Editing a minibinder against SdhE

The target was SdhE from Rhodobacterales, a small protein that helps attach the FAD cofactor to succinate dehydrogenase. The binding site was a mostly helical surface, with hydrophobic side chains among charged ones, that extended into the C-terminal tail.

Target sequence: MTDVEINTLKRLRLRSWRRGMKEMDLILGSYADAHLADLDAGTIELYEEMLTENDQELYRWVSGQAAPPPRFAPLVSEITAHMSDGLNKSRSS

Starting binder, 90 residues: EEEEEEEEEEEREEAIRLVRALSDEQVDRVIRYFREMASRIGEHYGNFRDLSKKELLKYISNPKNDGHRRLIIRFIIMFNHAIREELAQQ

A model of the two together, with the target as the first chain:
């Protein structure tokens, strides 16, 4: 992995956690921590493009209130799958 | 103005419906996961420890519009959508 690729991932992780809309901080930040490094280059480009979208739009897509643009649909589906996995792994204590 | 109030009411109503469809065990997991995620962004819901399904429903049903209430309402909507997507694939 090149220095450019490493810096891109670091920047995208920061942008995922620092949205300004708390709901989106939670979901995108969590997804980025778990999956961003494992995405292929094409998906990374799509993710970066998706992060330029308005937070209200993103929230509507991940919450199911609106359909995402077709190019983002697989990625949004991956994000919702991540949320489901996190719920199933929640521990009692 | 009217659209904003209507949207918030729709979100509250959806969250109530979704919580009612969850088991007590599922509600416990949602609350625990929510508290963990919220703390990572500096939001602390210590008063939600051991909150029951009935108490959660009472809390989100309150029409008071504040940031703490809105955050958990929107969180519930996002997680229940993900659960519905996973169930539809089975």

The binder initially met this surface mainly through its second and fourth helices. Each candidate was made from the current lead, the best design up to that point, and compared with it. All structures and binding effects described here were computed, and none was measured.

1. Changing isoleucine 83 to valine, in the binder's fourth helix, gave a better predicted binder. The isoleucine had rested against target Leu87, whereas the shorter valine only grazed target Ser84. Elsewhere, binder Ile41 gained contact with target Asp25. Losing one carbon may have let the binder settle differently, though the local contacts did not explain the gain. This candidate became the current lead.

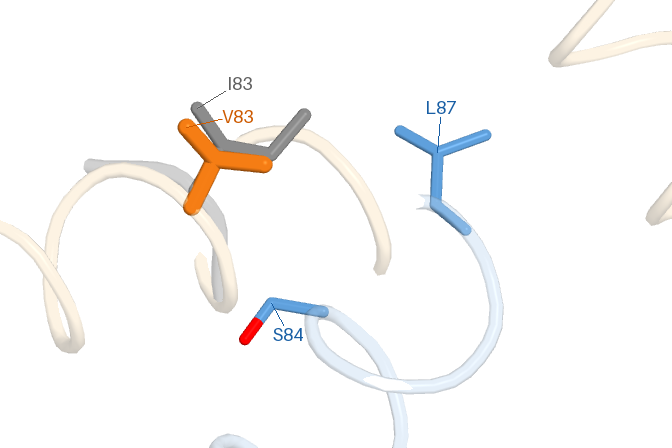
Isoleucine 83 to valine near target Ser84 and Leu87, with the old side chain gray, the new one orange and target residues blue. Dashes in these pictures mark polar contacts in a single prediction; a bond that most other predictions lack is treated as absent in the text.

2. With isoleucine 41 changed to arginine, in the second helix, the candidate was predicted to bind more weakly. Ile41 had nestled among target Trp17, Lys22, Asp25 and Leu26, and the arginine variant could not be placed reliably. A long, charged side chain was probably a poor substitute for a compact hydrophobic one beside the tryptophan and leucine.

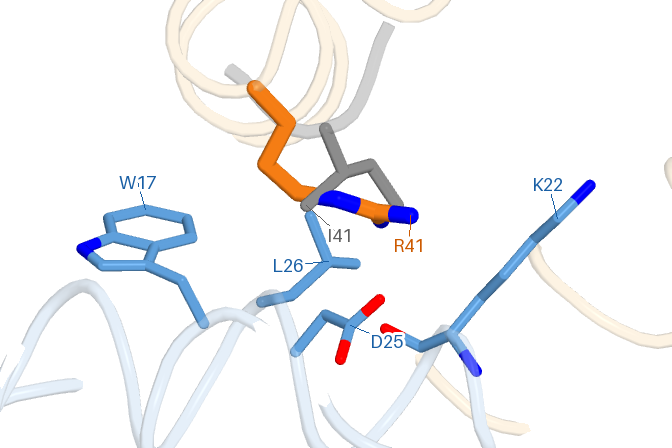
Isoleucine 41 to arginine, laid onto the earlier design's pose, with target Trp17, Lys22, Asp25 and Leu26.

3. Tyrosine 33 to leucine, also in the second helix, left predicted binding about the same. The ring had covered target Gly86, Leu87 and Ser90, while leucine merely brushed target Met83. Binder Val83 picked up target Leu87, which may have offset the loss, although binder Ala82 lost target Met83. The current lead kept its tyrosine.

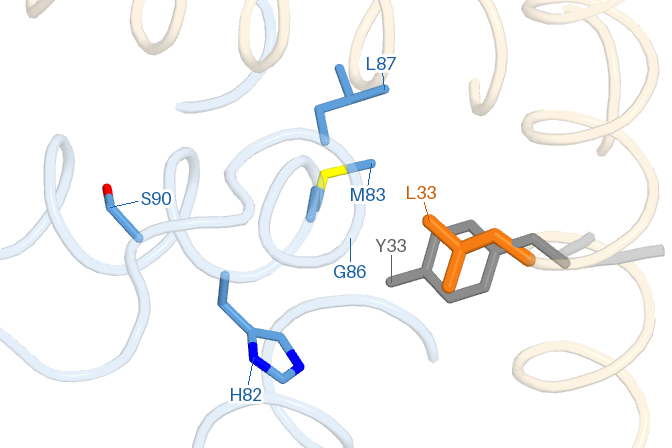
Tyrosine 33 to leucine, with target Met83, Gly86, Leu87 and Ser90.

4. Isoleucine 41 to tryptophan made a far poorer predicted binder. The isoleucine's fit against target Trp17, Lys22, Asp25 and Leu26 gave way to an uncertain binding mode. Hydrophobicity alone was evidently not enough, and the broad, rigid indole may have been too large for the space.

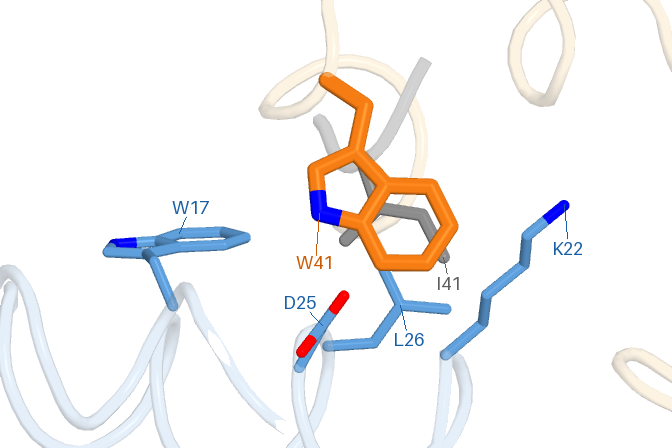
Isoleucine 41 to tryptophan, with target Trp17, Lys22, Asp25 and Leu26.

5. A candidate combining alanine 38 to aspartate with arginine 40 to alanine was predicted to bind far more weakly. In the second helix, Ala38 had lightly touched target Leu26, and Arg40 had lain against target Trp17 while forming a salt bridge with target Asp33. No dependable pose emerged. Placing a carboxylate near the leucine and removing the salt bridge could each have hurt, but neither edit was tested alone.

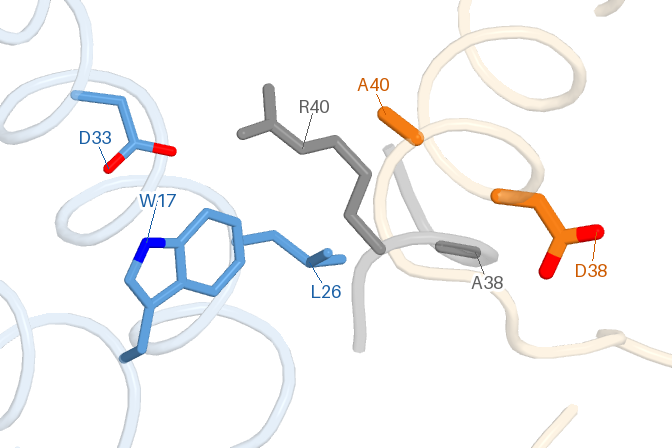
Alanine 38 to aspartate and arginine 40 to alanine, with target Trp17, Leu26 and Asp33.

6. Replacing isoleucine 41 with lysine produced a poorer predicted binder. Once again the model could not settle where the binder sat. Lysine might in principle pair with target Asp25, but it would also bring positive charge near target Lys22 and give up the branched surface that had met target Trp17 and Leu26.

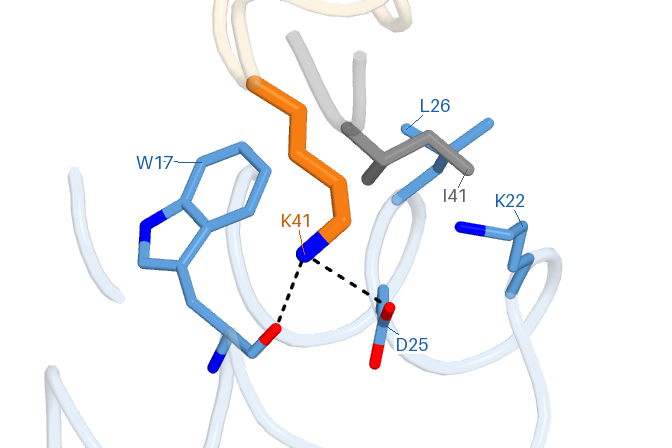
Isoleucine 41 to lysine, with target Trp17, Lys22, Asp25 and Leu26.

7. Valine 30 to leucine, in the second helix, made no appreciable difference to predicted binding. Both side chains only skimmed target Leu87, though binder Tyr33 gained contact with target Met83. The position seemed too peripheral for an extra carbon to matter, and the valine stayed.

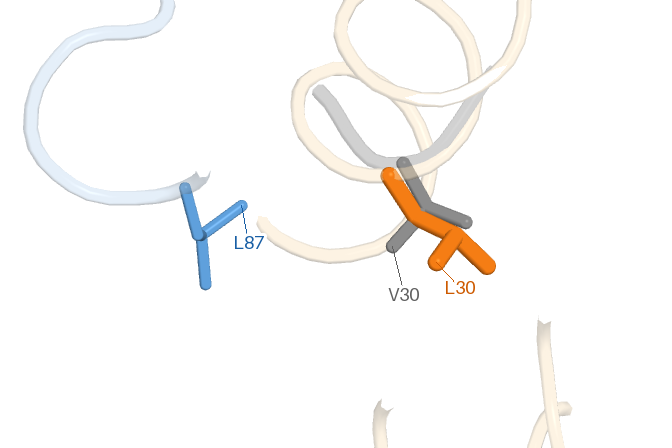
Valine 30 to leucine, with target Leu87.

8. Tyrosine 33 to tryptophan, together with phenylalanine 79 to lysine, yielded a far poorer predicted binder. Tyr33 had lain over target Gly86, Leu87 and Ser90, and Phe79, in the fourth helix, had pressed against target Met83. The variant's placement was unreliable. A charge beside that methionine was a plausible cause, but so was crowding by the larger ring, and the two could not be separated.

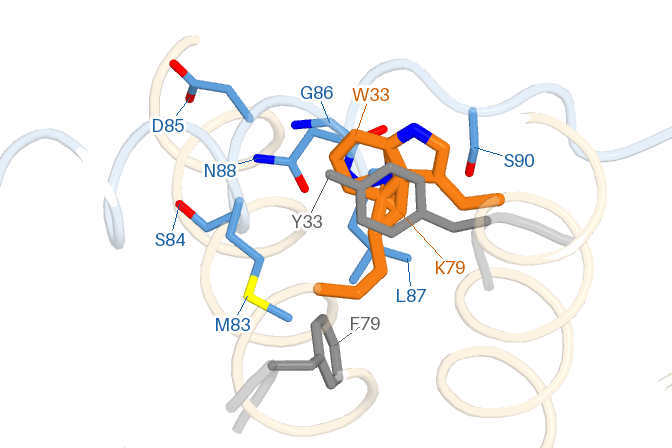
Tyrosine 33 to tryptophan and phenylalanine 79 to lysine, laid onto the earlier design's pose, with target Met83, Gly86, Leu87 and Ser90.

9. After arginine 70 was changed to leucine, in the fourth helix, the candidate was predicted to bind more tightly. Old and new residues alike had only a glancing contact with target Glu23. The new contacts were farther off, between binder Arg29 and target Leu87 and between binder Tyr33 and target Met83. The benefit was therefore probably indirect, perhaps through the binder's own packing. Leu70 joined Val83 in the current lead.

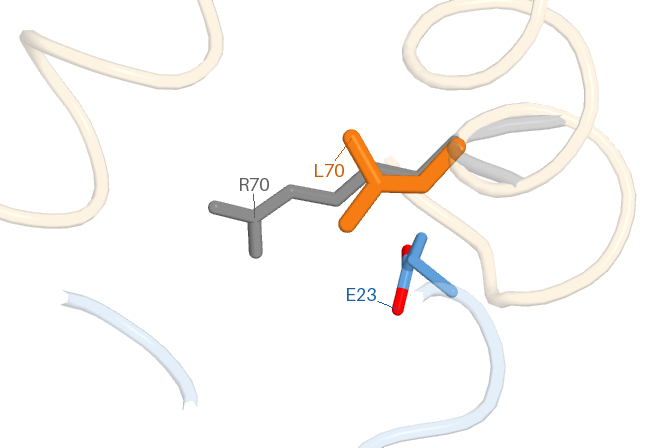
Arginine 70 to leucine, with target Glu23.

10. Isoleucine 41 to arginine, now on the lead carrying Leu70, gave a poorer predicted binder. This time the pose was interpretable: arginine kept target Trp17 and Leu26 and formed a salt bridge with target Asp25, but lost target Lys22. Binder Glu86 gained a hydrogen bond to target Asn88, while binder Arg40 lost target Trp17 and binder Phe75 lost target Met83. The new polar contacts apparently did not repay the disturbed packing.

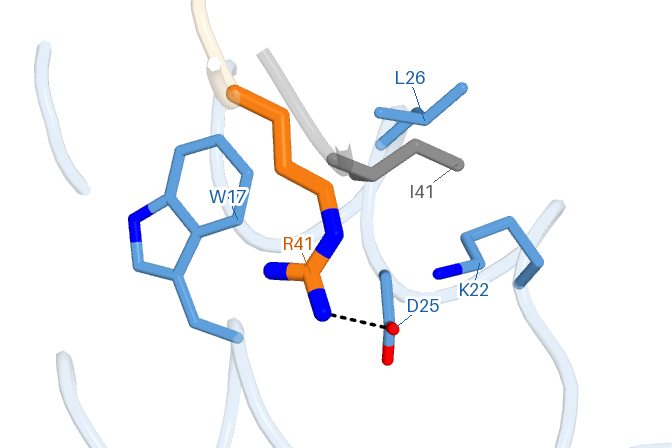
Isoleucine 41 to arginine, with target Trp17, Lys22, Asp25 and Leu26.

11. Methionine 78 to isoleucine, in the fourth helix, was predicted to bind about as tightly as the current lead. Isoleucine retained target Ile27, Tyr59, Val62 and Ser63 but lacked the methionine's reach to target Glu23 and Met83. Binder Tyr33 and Ala82 also lost target Met83, and binder Arg29 lost target Leu87. Filling the central hydrophobic patch seemed sufficient, though the edit was not kept at this point.

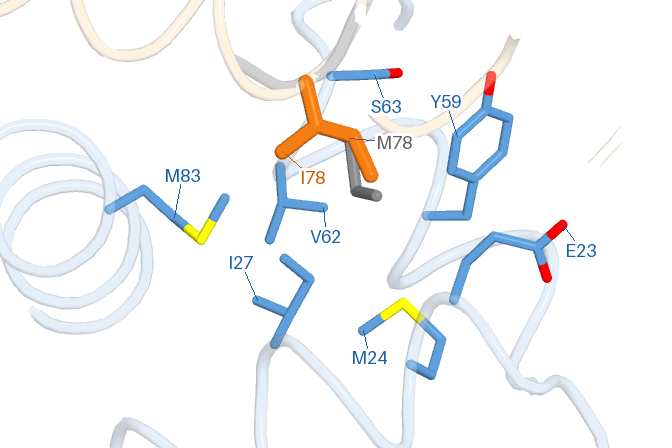
Methionine 78 to isoleucine, with target Glu23, Ile27, Tyr59, Val62, Ser63 and Met83.

12. Phenylalanine 79 to methionine resulted in a better predicted binder. In the current lead the ring had contacted only target Leu87, whereas methionine reached both target Met83 and Leu87. A flexible, nonpolar chain could plausibly follow that surface more closely than a flat ring. Met79 was carried forward.

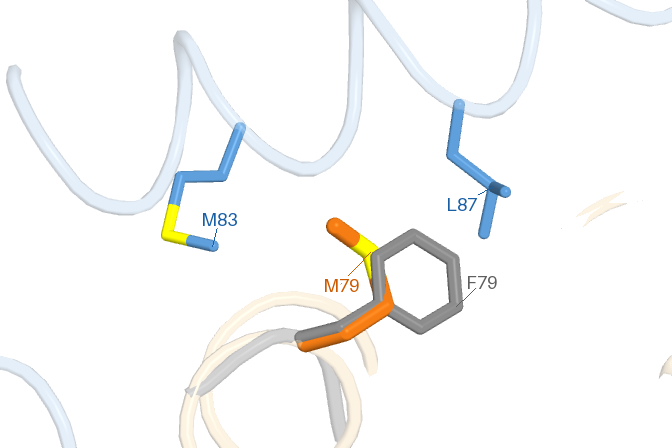
Phenylalanine 79 to methionine, with target Met83 and Leu87.

13. Predicted binding was essentially unchanged by methionine 37 to leucine, in the second helix. Either residue sat against target Leu26, as suited two hydrophobic side chains of similar size. Binder Val30 and Leu71 gained packing and binder Gln89 formed a hydrogen bond with target Ser77, while binder Tyr33 lost one to the backbone of target Met83. The current lead retained methionine.

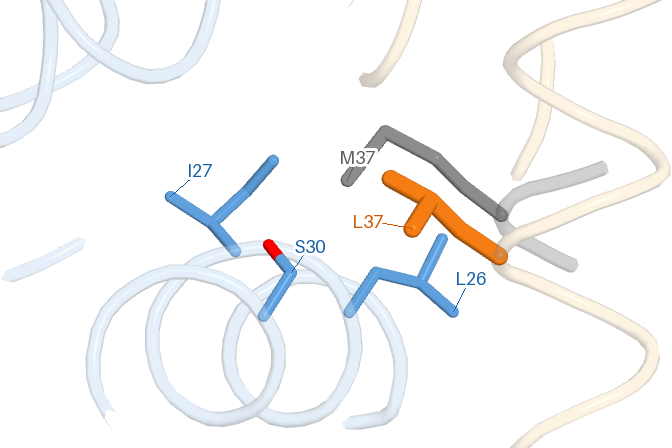
Methionine 37 to leucine, with target Leu26, Ile27 and Ser30.

14. The candidate with glutamate 11 changed to tryptophan, in the first helix, was predicted to bind far more weakly. The glutamate had leaned against target Tyr59 and formed a hydrogen bond with it, and the variant had no trustworthy pose. Trading a hydrogen-bond acceptor for a bulky ring probably removed a useful polar anchor and may also have crowded the site.

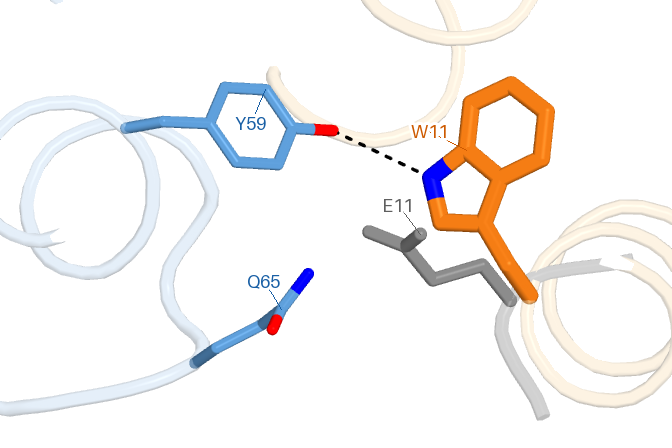
Glutamate 11 to tryptophan, with target Tyr59 and Gln65.

15. Leucine 71 to isoleucine, in the fourth helix, made a poorer predicted binder. Both isomers lay against target Lys22 and Glu23, so the local contacts offered no explanation. Binder Met37 gained target Ile27, but binder Glu11 lost its packing against target Tyr59, and binder Tyr33 its hydrogen bond to the target Met83 backbone. Branching closer to the main chain may have shifted the helix.

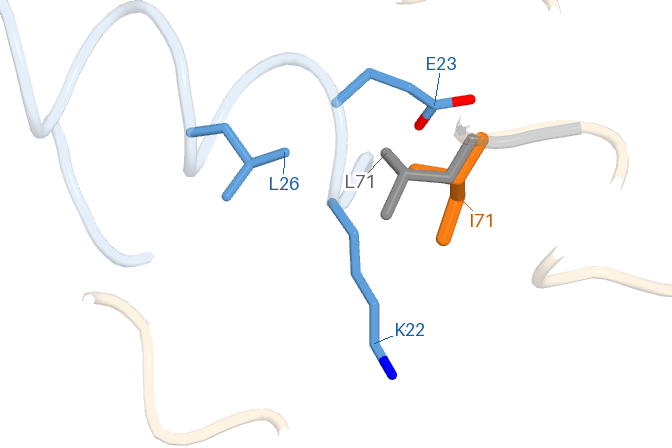
Leucine 71 to isoleucine, with target Lys22, Glu23 and Leu26.

16. Glutamate 11 to aspartate, paired with methionine 78 to isoleucine, was predicted to bind more tightly. Aspartate preserved both the packing and the hydrogen bond with target Tyr59 and added a hydrogen bond to target Gln65. Ile78 again held target Ile27, Tyr59, Val62 and Ser63 while giving up Glu23 and Met83. Binder Met37 gained target Met83 and binder Glu86 bonded to target Asn88, though binder Tyr33 lost its backbone hydrogen bond. Ile78 alone had been neutral, which hinted at a role for aspartate, but that test preceded Met79 and aspartate was never tried alone. Both edits entered the current lead.

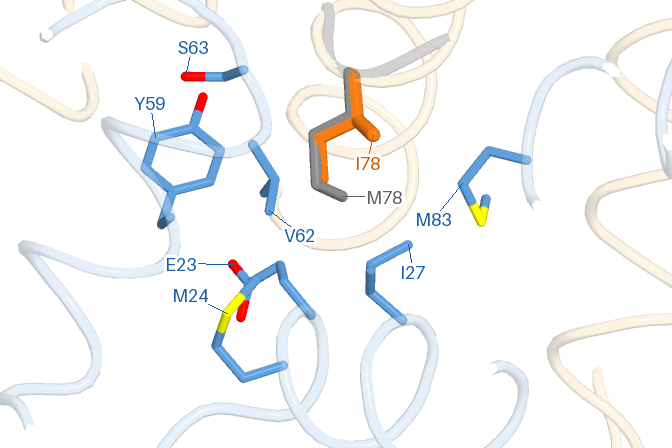
Methionine 78 to isoleucine, with target Glu23, Ile27, Tyr59, Val62, Ser63 and Met83.

17. With phenylalanine 75 changed to tyrosine, in the fourth helix, the candidate was predicted to bind more weakly. Phenylalanine had fitted against target Leu26 and Met83, whereas tyrosine lost Leu26 and made only faint contact with target Met83 and Leu87. The added hydroxyl probably found neither room nor a partner in these nonpolar surroundings, so Phe75 remained.

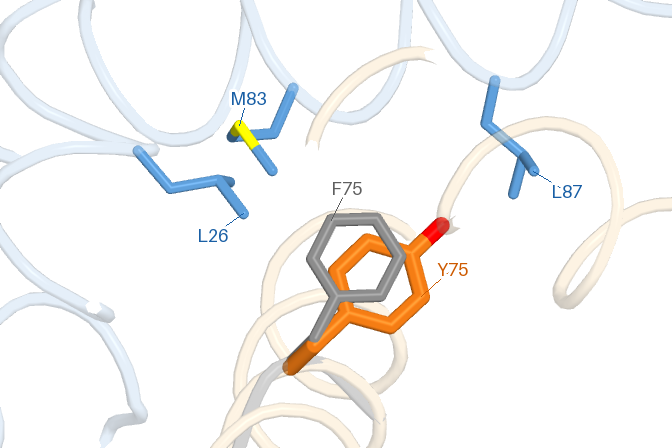
Phenylalanine 75 to tyrosine, with target Leu26, Met83 and Leu87.

The best design overall was candidate 16, carrying Asp11, Leu70, Ile78, Met79 and Val83. It was a far better predicted binder than the starting design, and its interface was modelled with confidence.

Final binder sequence: EEEEEEEEEEDREEAIRLVRALSDEQVDRVIRYFREMASRIGEHYGNFRDLSKKELLKYISNPKNDGHRLLIIRFIIIMNHAVREELAQQ

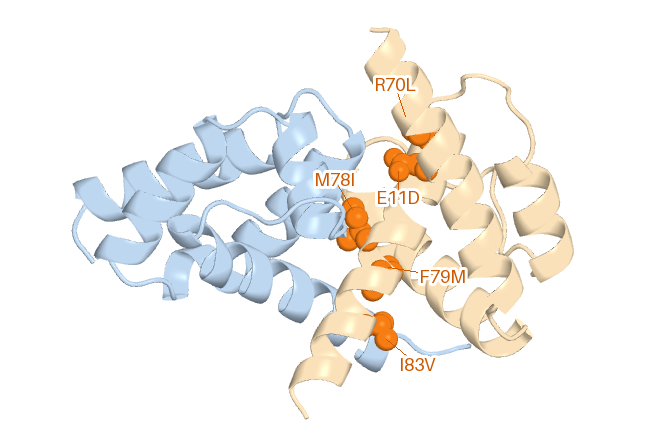
The whole final complex, with the target pale blue, the binder pale orange and side chains that differ from the start as orange spheres.

At the center of this site, the predictions favored well-fitted nonpolar side chains. They preferred isoleucine at binder position 41 against target Trp17 and Leu26, phenylalanine at 75 against target Leu26 and Met83, and methionine at 79 across target Met83 and Leu87. Position 78 accepted methionine or isoleucine against target Ile27, Tyr59 and Val62, and position 37 accepted methionine or leucine. Leucine at 70 and valine at 83 were favored despite little direct contact, while positions 30 and 33 tolerated leucine.

Around that center, the predictions favored an acidic residue at binder position 11 facing target Tyr59, with aspartate also reaching target Gln65. The final model had salt bridges from binder Glu7, Arg40, Glu43 and Arg74 to target Arg60, Asp33, Lys22 and Glu23, respectively, although none was tested in isolation.

The predictions argued against positive charge at binder position 41, even with a salt bridge available, and against tryptophan at 11 or 41, isoleucine at 71 and tyrosine at 75. They also disfavored Asp38 combined with Ala40, and Trp33 combined with Lys79.